The target was a dehydrogenase from Campylobacterota, or possibly one domain of it.

Target sequence: MDIIDRRVLFYSLISRIFIQEIDEDVLSKIENMKNFKELFPNYYRWEKRQKVSRYKLINEILNVDFTDIAIMHLIPYETFYTREDGMVETGGANPVIKIYNNFGYRVDLDRARVVSPDHIGVELEFMKLLIELYRKAKDEGDIEATQKLKVEQKSFLQDHILAFSPLYFINVATQARTPFYKDAAKLALEFLLEDYEYLERC

Starting nanobody (VHH), numbered sequentially along the chain: EVQLVESGGGLVQAGGSLRLFCAASGFTFKDSLTAWLRQAPGKRREWVALILKGDRIIYADSVKDRFTISRDNAKNTVSLQMNSLKPEDTAIYFCARMDDDNNLLWGQGTQVTVSS

Computed backbone of the complex, before any changes:
Amino acid sequence: MDIIDRRVLFYSLISRIFIQEIDEDVLSKIENMKNFKELFPNYYRWEKRQKVSRYKLINEILNVDFTDIAIMHLIPYETFYTREDGMVETGGANPVIKIYNNFGYRVDLDRARVVSPDHIGVELEFMKLLIELYRKAKDEGDIEATQKLKVEQKSFLQDHILAFSPLYFINVATQARTPFYKDAAKLALEFLLEDYEYLERC
Amino acid sequence: EVQLVESGGGLVQAGGSLRLFCAASGFTFKDSLTAWLRQAPGKRREWVALILKGDRIIYADSVKDRFTISRDNAKNTVSLQMNSLKPEDTAIYFCARMDDDNNLLWGQGTQVTVSS
């Protein structure tokens, strides 16, 4: 798997895990990954994973944990962490809106079921868009766009995602009830720092 | 029992330096995730520095180039060297470390006060 495909996969996977409740389709895809045991080692070893019904695991255990870490107790929005008043910027002053518009990224907040476009899952999906635009610019031989998109990937990861996501994922690892979300938080931290180092070398 | 204890806090003038330590007892440090975080009075907790597997390190922008996180396996400690301190760095500093089950363990914190 080439580096571009790997980066798209992990940005998509981590976004999906933290933006929405786990369902059977997503959980099965995760469990069927070649490297599942390495990515989710404590979830893999967790006896309850095999001892309770699949319905109970997803709907009564994992989804309760998601509710705690993404809705009830933790706030997965950049401006919650970066504003002095500690409030989410839900209006047009949110710093990511202009950036998204510059790249043609449209966020349907109602469909995503988020209150603001600076949700961690939305920002991770924007990285996926930037990576795909970068691939397209390279394939077209557009040297200027290719260079601009390298810079934008690095600056968005550094200035927006990493501004708050280390604290958010540390809090998830602290407060999550299940090995699944603890493993997912560690995976997110490791991948984001790995990708930052990759972008620094570019 | 597994415990994390922070030390090295105190009062220092702006422009000064302090070195914080995070000592563990009841287990041995390895390549596990370790973080320094801080909380100023009336403010939310924020992350300061992380060191992950393979000594992969990142700093918050507000402390980059002034703070250095390091790991000492012989002493079973992680430290935070804080240089060029500013009044805005005044906070309780916490160490958090991830165990083998990916649970985070937290210390009780150490106070750092930077006077103008």
């Amino acid at each position: 798997m080439d580096i571009i495909d790997r980066r798209v996969l992990f940005y998509s996977l981590i976004s999906r895990i933290f933006i929405q409740e786990i369902d059977e389709d997503v959980l099965s895809k995760i469990e069927n990954m070649k490297n599942f045991k390495e990515l989710f080692p404590n979830y893999y070893r967790w006896e309850k994973r095999q001892k309770v019904s699949r319905y109970k695991l997803i709907n009564e255990i994992l989804n309760v944990d998601f509710t705690d870490i993404a809705i009830m107790h933790l706030i997965p929005y950049e401006t919650f962490y970066t504003r002095e008043d500690g409030m989410v910027e839900t209006g047009g002053a949110n710093p990511v809106i202009k950036i998204y518009n510059n790249f043609g990224y449209r966020v349907d907040l109602d469909r995503a079921r988020v209150v603001s476009p600076d949700h961690i899952g939305v920002e991770l999906e924007f990285m996926k868009l930037l990576i795909e635009l970068y691939r397209k610019a390279k394939d077209e031989g557009d040297i200027e766009a290719t260079q601009k998109l390298k810079v934008e990937q690095k600056s968005f990861l550094q200035d927006h995602i990493l501004a708050f996501s280390p604290l958010y994922f540390i809090n998830v690892a602290t407060q999550a009830r299940t090995p699944f979300y603890k493993d997912a938080a560690k995976l997110a931290l490791e991948f984001l720092l790995e990708d930052y180092e990759y972008l620094e070398r570019c | 029992e597994v415990q994390l204890v922070e030390s090295g806090g105190g009062l220092v003038q702006a422009g000064g330096s302090l070195r914080l330590f995070c000592a563990a007892s009841g287990f041995t440090f390895k390549d596990s995730l370790t973080a320094w975080l801080r909380q100023a009075p009336g403010k939310r907790r924020e992350w300061v520095a992380l060191i992950l597997k393979g000594d992969r390190i990142i700093y918050a922008d507000s402390v980059k180039d002034r703070f250095t996180i390091s790991r000492d396996n012989a002493k079973n400690t992680v430290s935070l060297q804080m240089n060029s301190l500013k009044p805005e760095d005044t906070a309780i500093y916490f160490c958090a470390r991830m165990d083998d089950d990916n649970n985070l363990l937290w210390g009780q914190g150490t106070q750092v006060t930077v006077s103008s």

All structures and effects on binding described here were computed, and none has been tested by experiment.

## N103G

Compared with the template (the best design so far, here the starting nanobody), the N103G mutant was predicted to bind far more weakly. Asn103 in CDR3 had packed against the target's Lys182 and hydrogen-bonded to it, whereas glycine only grazed Lys182 and Ala173. Next door, the binder's Asn102 lost its contacts with the target's Lys182 and Asp183. Two salt bridges appeared elsewhere without compensating, suggesting that the asparagine had helped hold the loop in place.

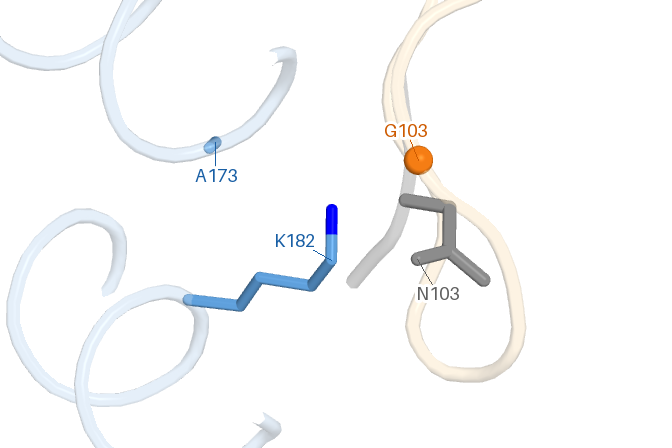
N103G beside the target's Ala173 and Lys182, with the old side chain in gray, the new one in orange and target residues in blue. Each close-up shows one of several predicted models, with close polar atoms joined by dashes; the text follows the consensus of the predictions, so the two can differ.

## N103Y

The modeled complex of the N103Y mutant was much less tight than the template's. Tyrosine still packed against the target's Lys182 but made no hydrogen bond to it. Both replacements at 103 had lost that bond, so a short polar side chain probably suited this site better than bulk did.

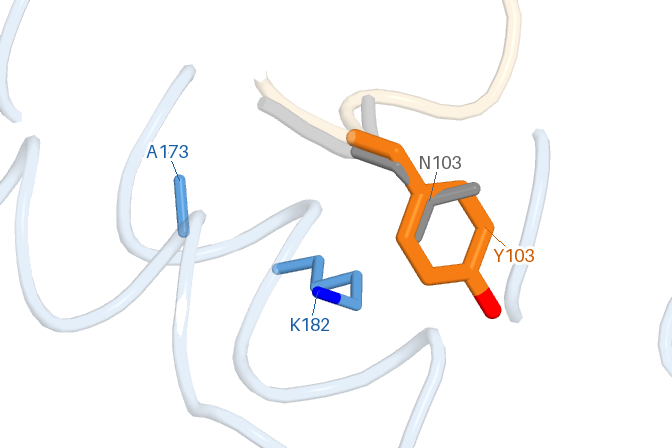
N103Y with the target's Ala173 and Lys182.

## L33G

With the change L33G, predicted affinity fell sharply. Leu33 in CDR1 had rested against the target's Leu189, a pairing of two nonpolar side chains. The mutant could not be placed reliably on the target, so the loss of that packing was only a plausible explanation.

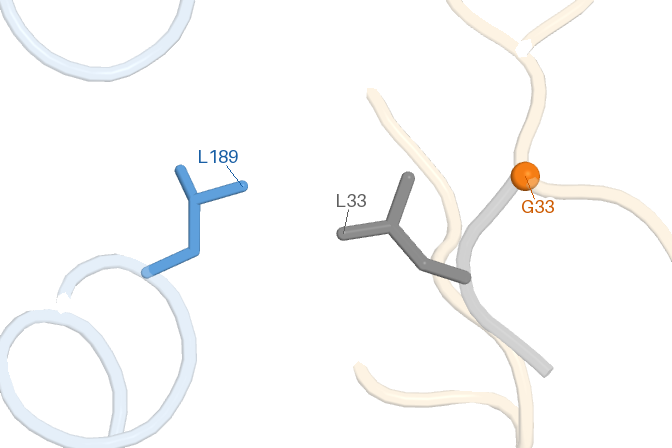
L33G with the target's Leu189.

## M98D

Between the template and the M98D mutant, the predictions favored neither. Met98 in CDR3 had packed along the target's Lys186, and aspartate formed a salt bridge with it instead. The binder's Asn102 also traded a hydrogen bond to the target's Asp183 for one to Lys186. Lysine offers both a hydrocarbon stem and a charged tip, which may be why either partner served. The template kept Met98.

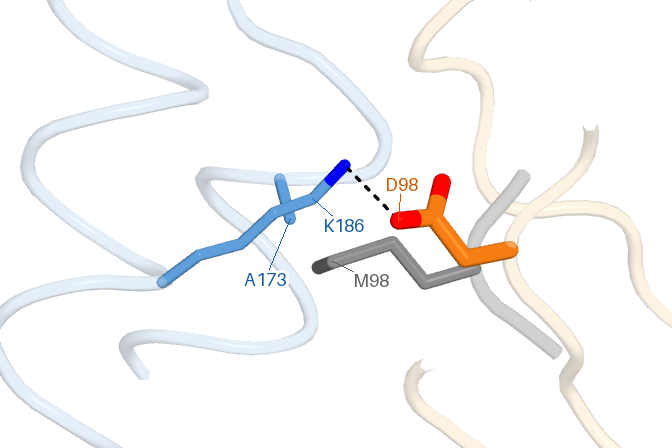
M98D with the target's Ala173 and Lys186.

## L33I

Relative to the template, the L33I mutant was expected to bind far more weakly. Isoleucine packed against the target's Glu190 rather than Leu189, and the binder's Asp101 lost its backbone hydrogen bond to the target's Asn42. Isoleucine matches leucine in size but branches closer to the backbone, so position 33 seemed to depend on shape as well as hydrophobicity.

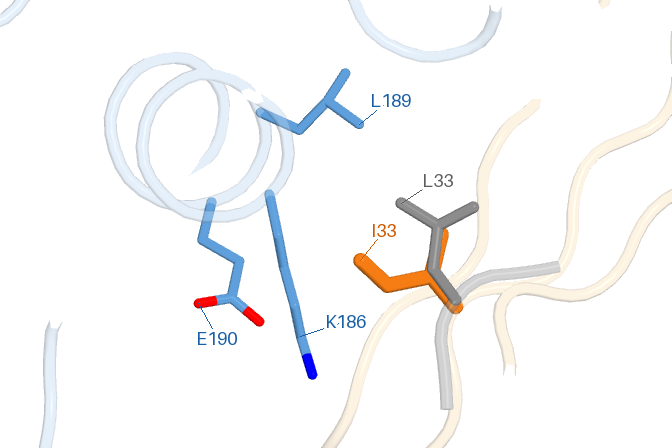
L33I with the target's Lys186, Leu189 and Glu190.

## L50P

The L50P mutant formed a much weaker predicted complex than the template. Leu50 in CDR2 had packed against the target's Pro166, but the mutant yielded no trustworthy binding arrangement. Proline restricts the backbone and removes a hydrogen-bond donor, so it may have distorted this strand of the nanobody.

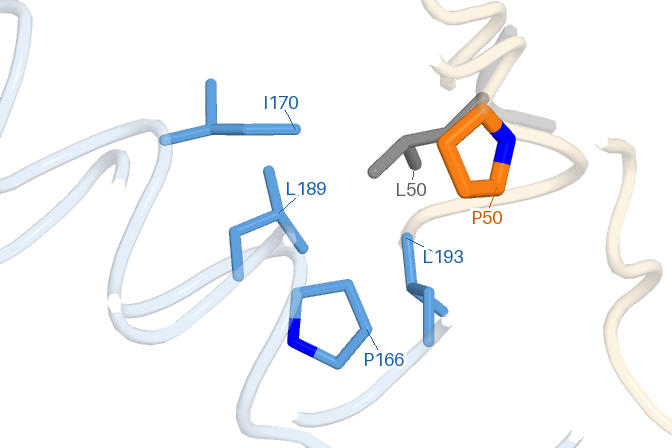
L50P with the target's Pro166, Ile170, Leu189 and Leu193.

## M98I

The change M98I caused a large drop in computed affinity. Isoleucine touched the target's Ile170 in place of Lys186, while the binder's Asn103 lost both its packing and its hydrogen bond with the target's Lys182. Methionine and aspartate had each engaged Lys186, so losing that partner and unsettling CDR3 probably outweighed the new nonpolar contact.

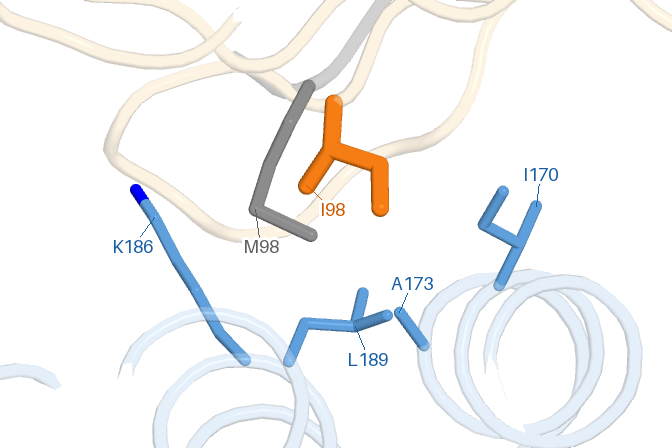
M98I with the target's Ile170, Ala173, Lys186 and Leu189.

## L50Y

Of the template and the L50Y mutant, the template was by far the better predicted binder. Replacing the leucine that met the target's Pro166 again left the complex too uncertain to interpret. Tyrosine may have been too bulky, and both results at 50 were consistent with a site that needed leucine's shape.

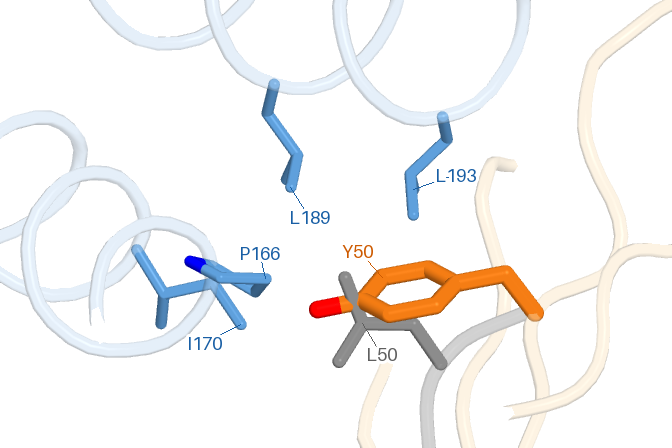
L50Y with the target's Pro166, Ile170, Leu189 and Leu193.

## L104W

The L104W mutant and the template were predicted to bind about equally. Leu104 in CDR3 had covered the target's Ile170, Ala173 and Thr174. Tryptophan kept the first two and reached Leu189 instead of Thr174, while the binder's Leu33 shifted from that same Leu189 to Glu190. The larger ring apparently redistributed the packing without improving it, and Leu104 stayed.

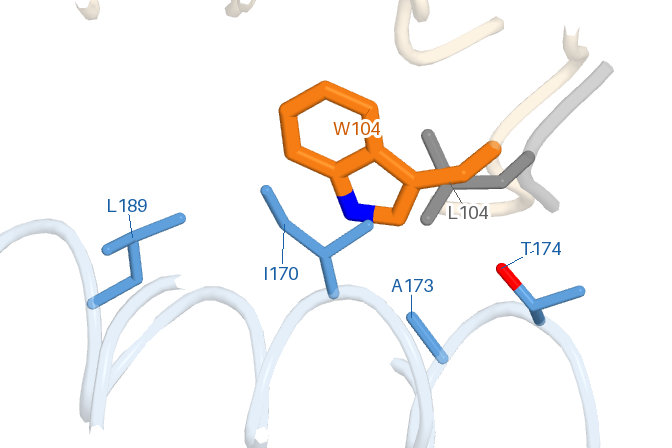
L104W with the target's Ile170, Ala173, Thr174 and Leu189.

## I58L

In the models, the I58L mutant bound more tightly than the template. Ile58 in CDR2 had packed against the target's Leu193 and Tyr196, and leucine kept both while adding Leu162. Moving the branch outward probably filled this hydrophobic patch better. The gain came even though the binder's Arg44 lost its packing with the target's Phe80, and the binder's Trp47 its hydrogen bond to the Leu162 backbone. This mutant became the template.

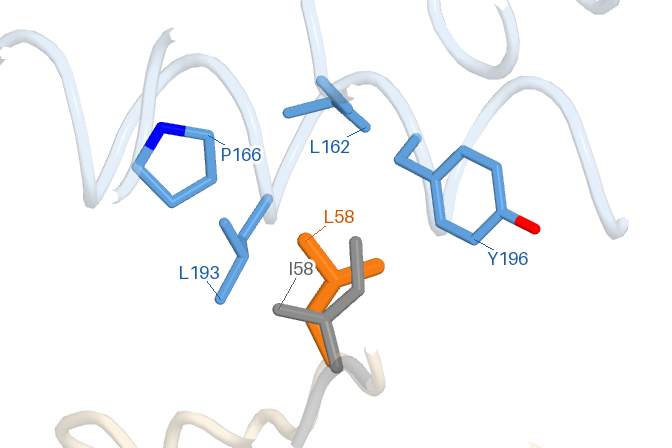
I58L with the target's Leu162, Pro166, Leu193 and Tyr196.

## L58M

When L58M was made on the new template, predicted affinity fell. Methionine touched the same target residues as leucine: Leu162, Leu193 and Tyr196. The binder's Arg44 and Trp47 regained their lost contacts, while its Leu50 lost one with the target's Leu193. These contacts did not clearly explain the decline, though a flexible, unbranched side chain may have fitted less snugly.

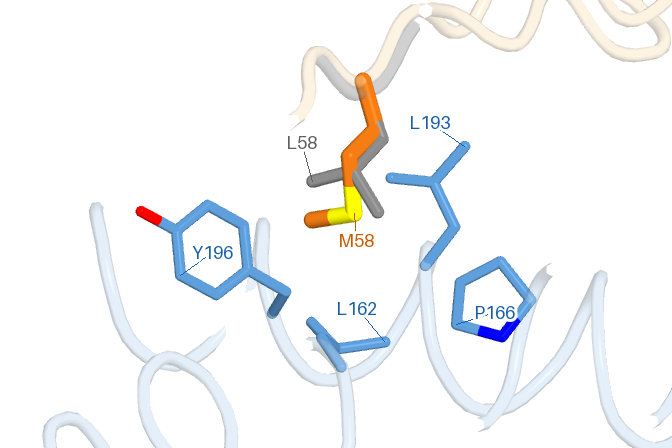
L58M with the target's Leu162, Pro166, Leu193 and Tyr196.

## L33H

The predictions strongly favored the template over the L33H mutant. With a polar ring replacing the leucine that faced the target's Leu189, no dependable model of the complex emerged. Glycine, isoleucine and histidine had all fared badly here, pointing to a close fit for leucine.

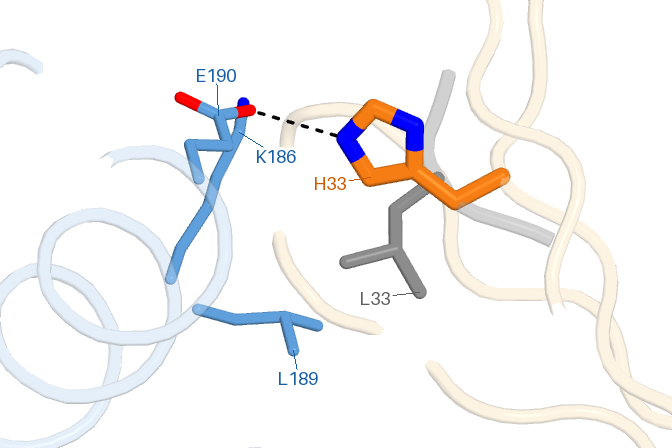
L33H with the target's Lys186, Leu189 and Glu190.

## D100Q

The D100Q mutant was computed to bind much as the template did. Asp100 in CDR3 had only brushed the target's Asn42 and Arg45, and glutamine hydrogen-bonded to Asn42 through its own backbone. Such a bond needs no particular side chain, and the charge at this position seemed to matter little. Asp100 was retained.

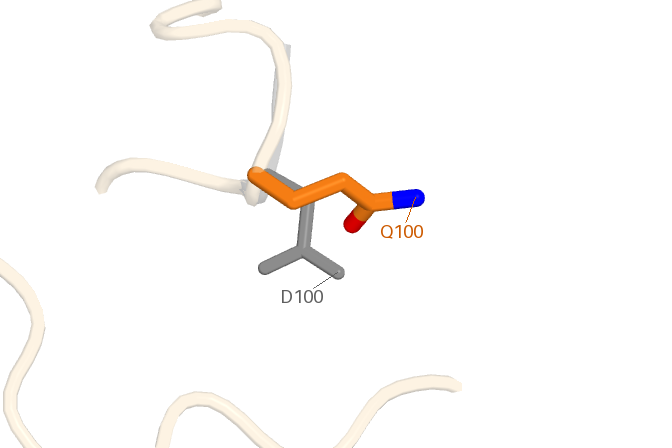
D100Q, with no target residue near enough to be drawn.

## R56Y

The modeled R56Y complex was less tight than the template's. Arg56 in CDR2 had packed along the target's Leu193 and Glu194 and formed a salt bridge with Glu197. Tyrosine touched all three but could not pair with the charge, which likely accounted for the loss on this acidic stretch of helix.

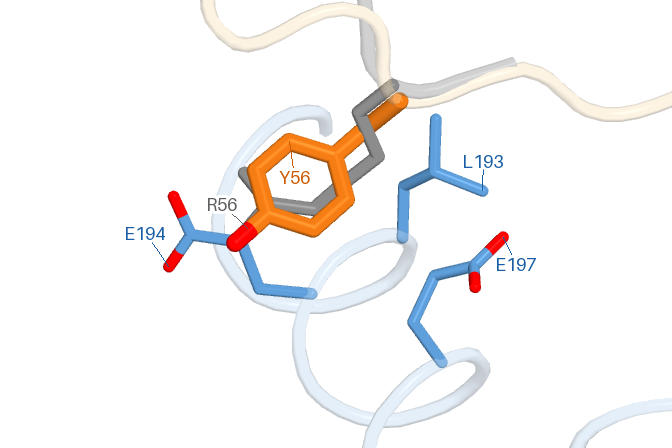
R56Y with the target's Leu193, Glu194 and Glu197.

## L52N

The change L52N raised the predicted affinity. Leu52 in CDR2 had packed against the target's Leu189, Glu190 and Leu193. Asparagine gave up Leu189, kept Leu193 and hydrogen-bonded to Glu190, plausibly giving that carboxylate a more suitable neighbor.

Nearby, the binder's Trp47 packed against the target's Leu162 and recovered its bond to that residue's backbone, and the binder's Leu58 reached the target's Leu192. These gains may have helped offset packing lost by the binder's Leu50 and Trp106. L52N joined I58L in the template.

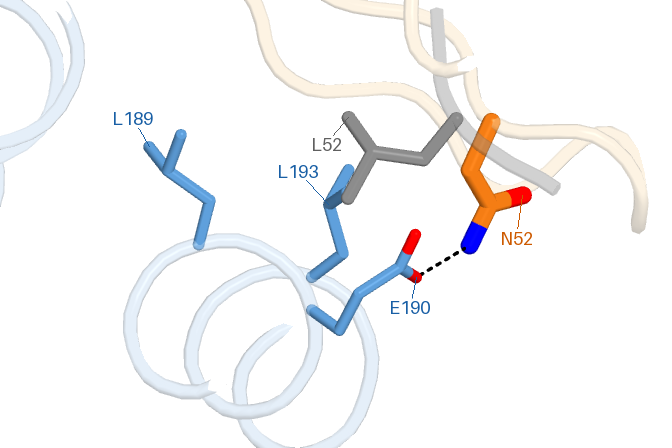
L52N with the target's Leu189, Glu190 and Leu193.

## D100H

Neither the template nor the D100H mutant had a clear predicted advantage. In this template Asp100 already bonded through its backbone to the target's Asn42, and histidine did the same. The binder's Arg44 lost a hydrogen bond to the backbone of the target's Arg83 at no evident cost. As with glutamine, the side chain at 100 appeared unimportant, and the template was unchanged.

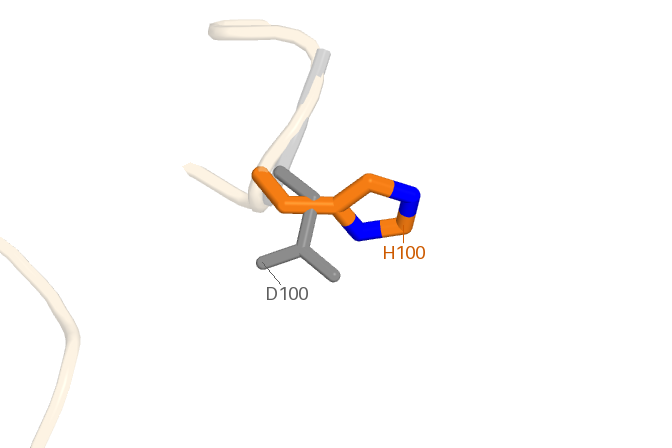
D100H, with no target residue close enough to be shown.

## The resulting design

The best design was L52N/I58L, which had a confidently modeled interface and was predicted to bind far more tightly than the starting nanobody.

Its sequence: EVQLVESGGGLVQAGGSLRLFCAASGFTFKDSLTAWLRQAPGKRREWVALINKGDRILYADSVKDRFTISRDNAKNTVSLQMNSLKPEDTAIYFCARMDDDNNLLWGQGTQVTVSS

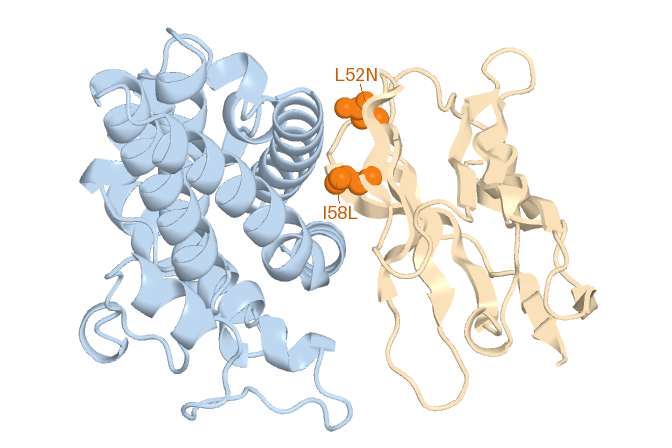
The whole final complex, with the target in pale blue, the binder in pale orange and the changed side chains, Asn52 and Leu58, as orange spheres.

Against this largely helical surface, the predictions favored closely fitted nonpolar side chains bordered by polar partners for the target's charges. In CDR2, that meant leucine at 58 against the target's Leu162, Leu192, Leu193 and Tyr196, asparagine at 52 for Glu190, and arginine at 56 for Glu197. The framework also contributed, with Trp47 on the target's Leu162, Pro166 and Leu167, and Leu37 and Trp106 on Ile170, although these binder positions were never varied.

The models also favored keeping the binder's Leu33, which faced the target's Leu189, along with Leu50 and Asn103. The last two resisted replacement despite having no prominent contacts in the final complex, so their role may be partly structural. Binder position 98 accepted methionine or aspartate, both of which engaged the target's Lys186, while 100 tolerated varied polar side chains and 104 took leucine or tryptophan.

The predictions argued against isoleucine at binder positions 33, 58 and 98, methionine at 58, glycine at 33 or 103, proline at 50, and aromatic rings at 33, 50, 56 or 103. Added bulk never improved predicted binding, and both gains came from side chains of similar size with a different shape or polarity.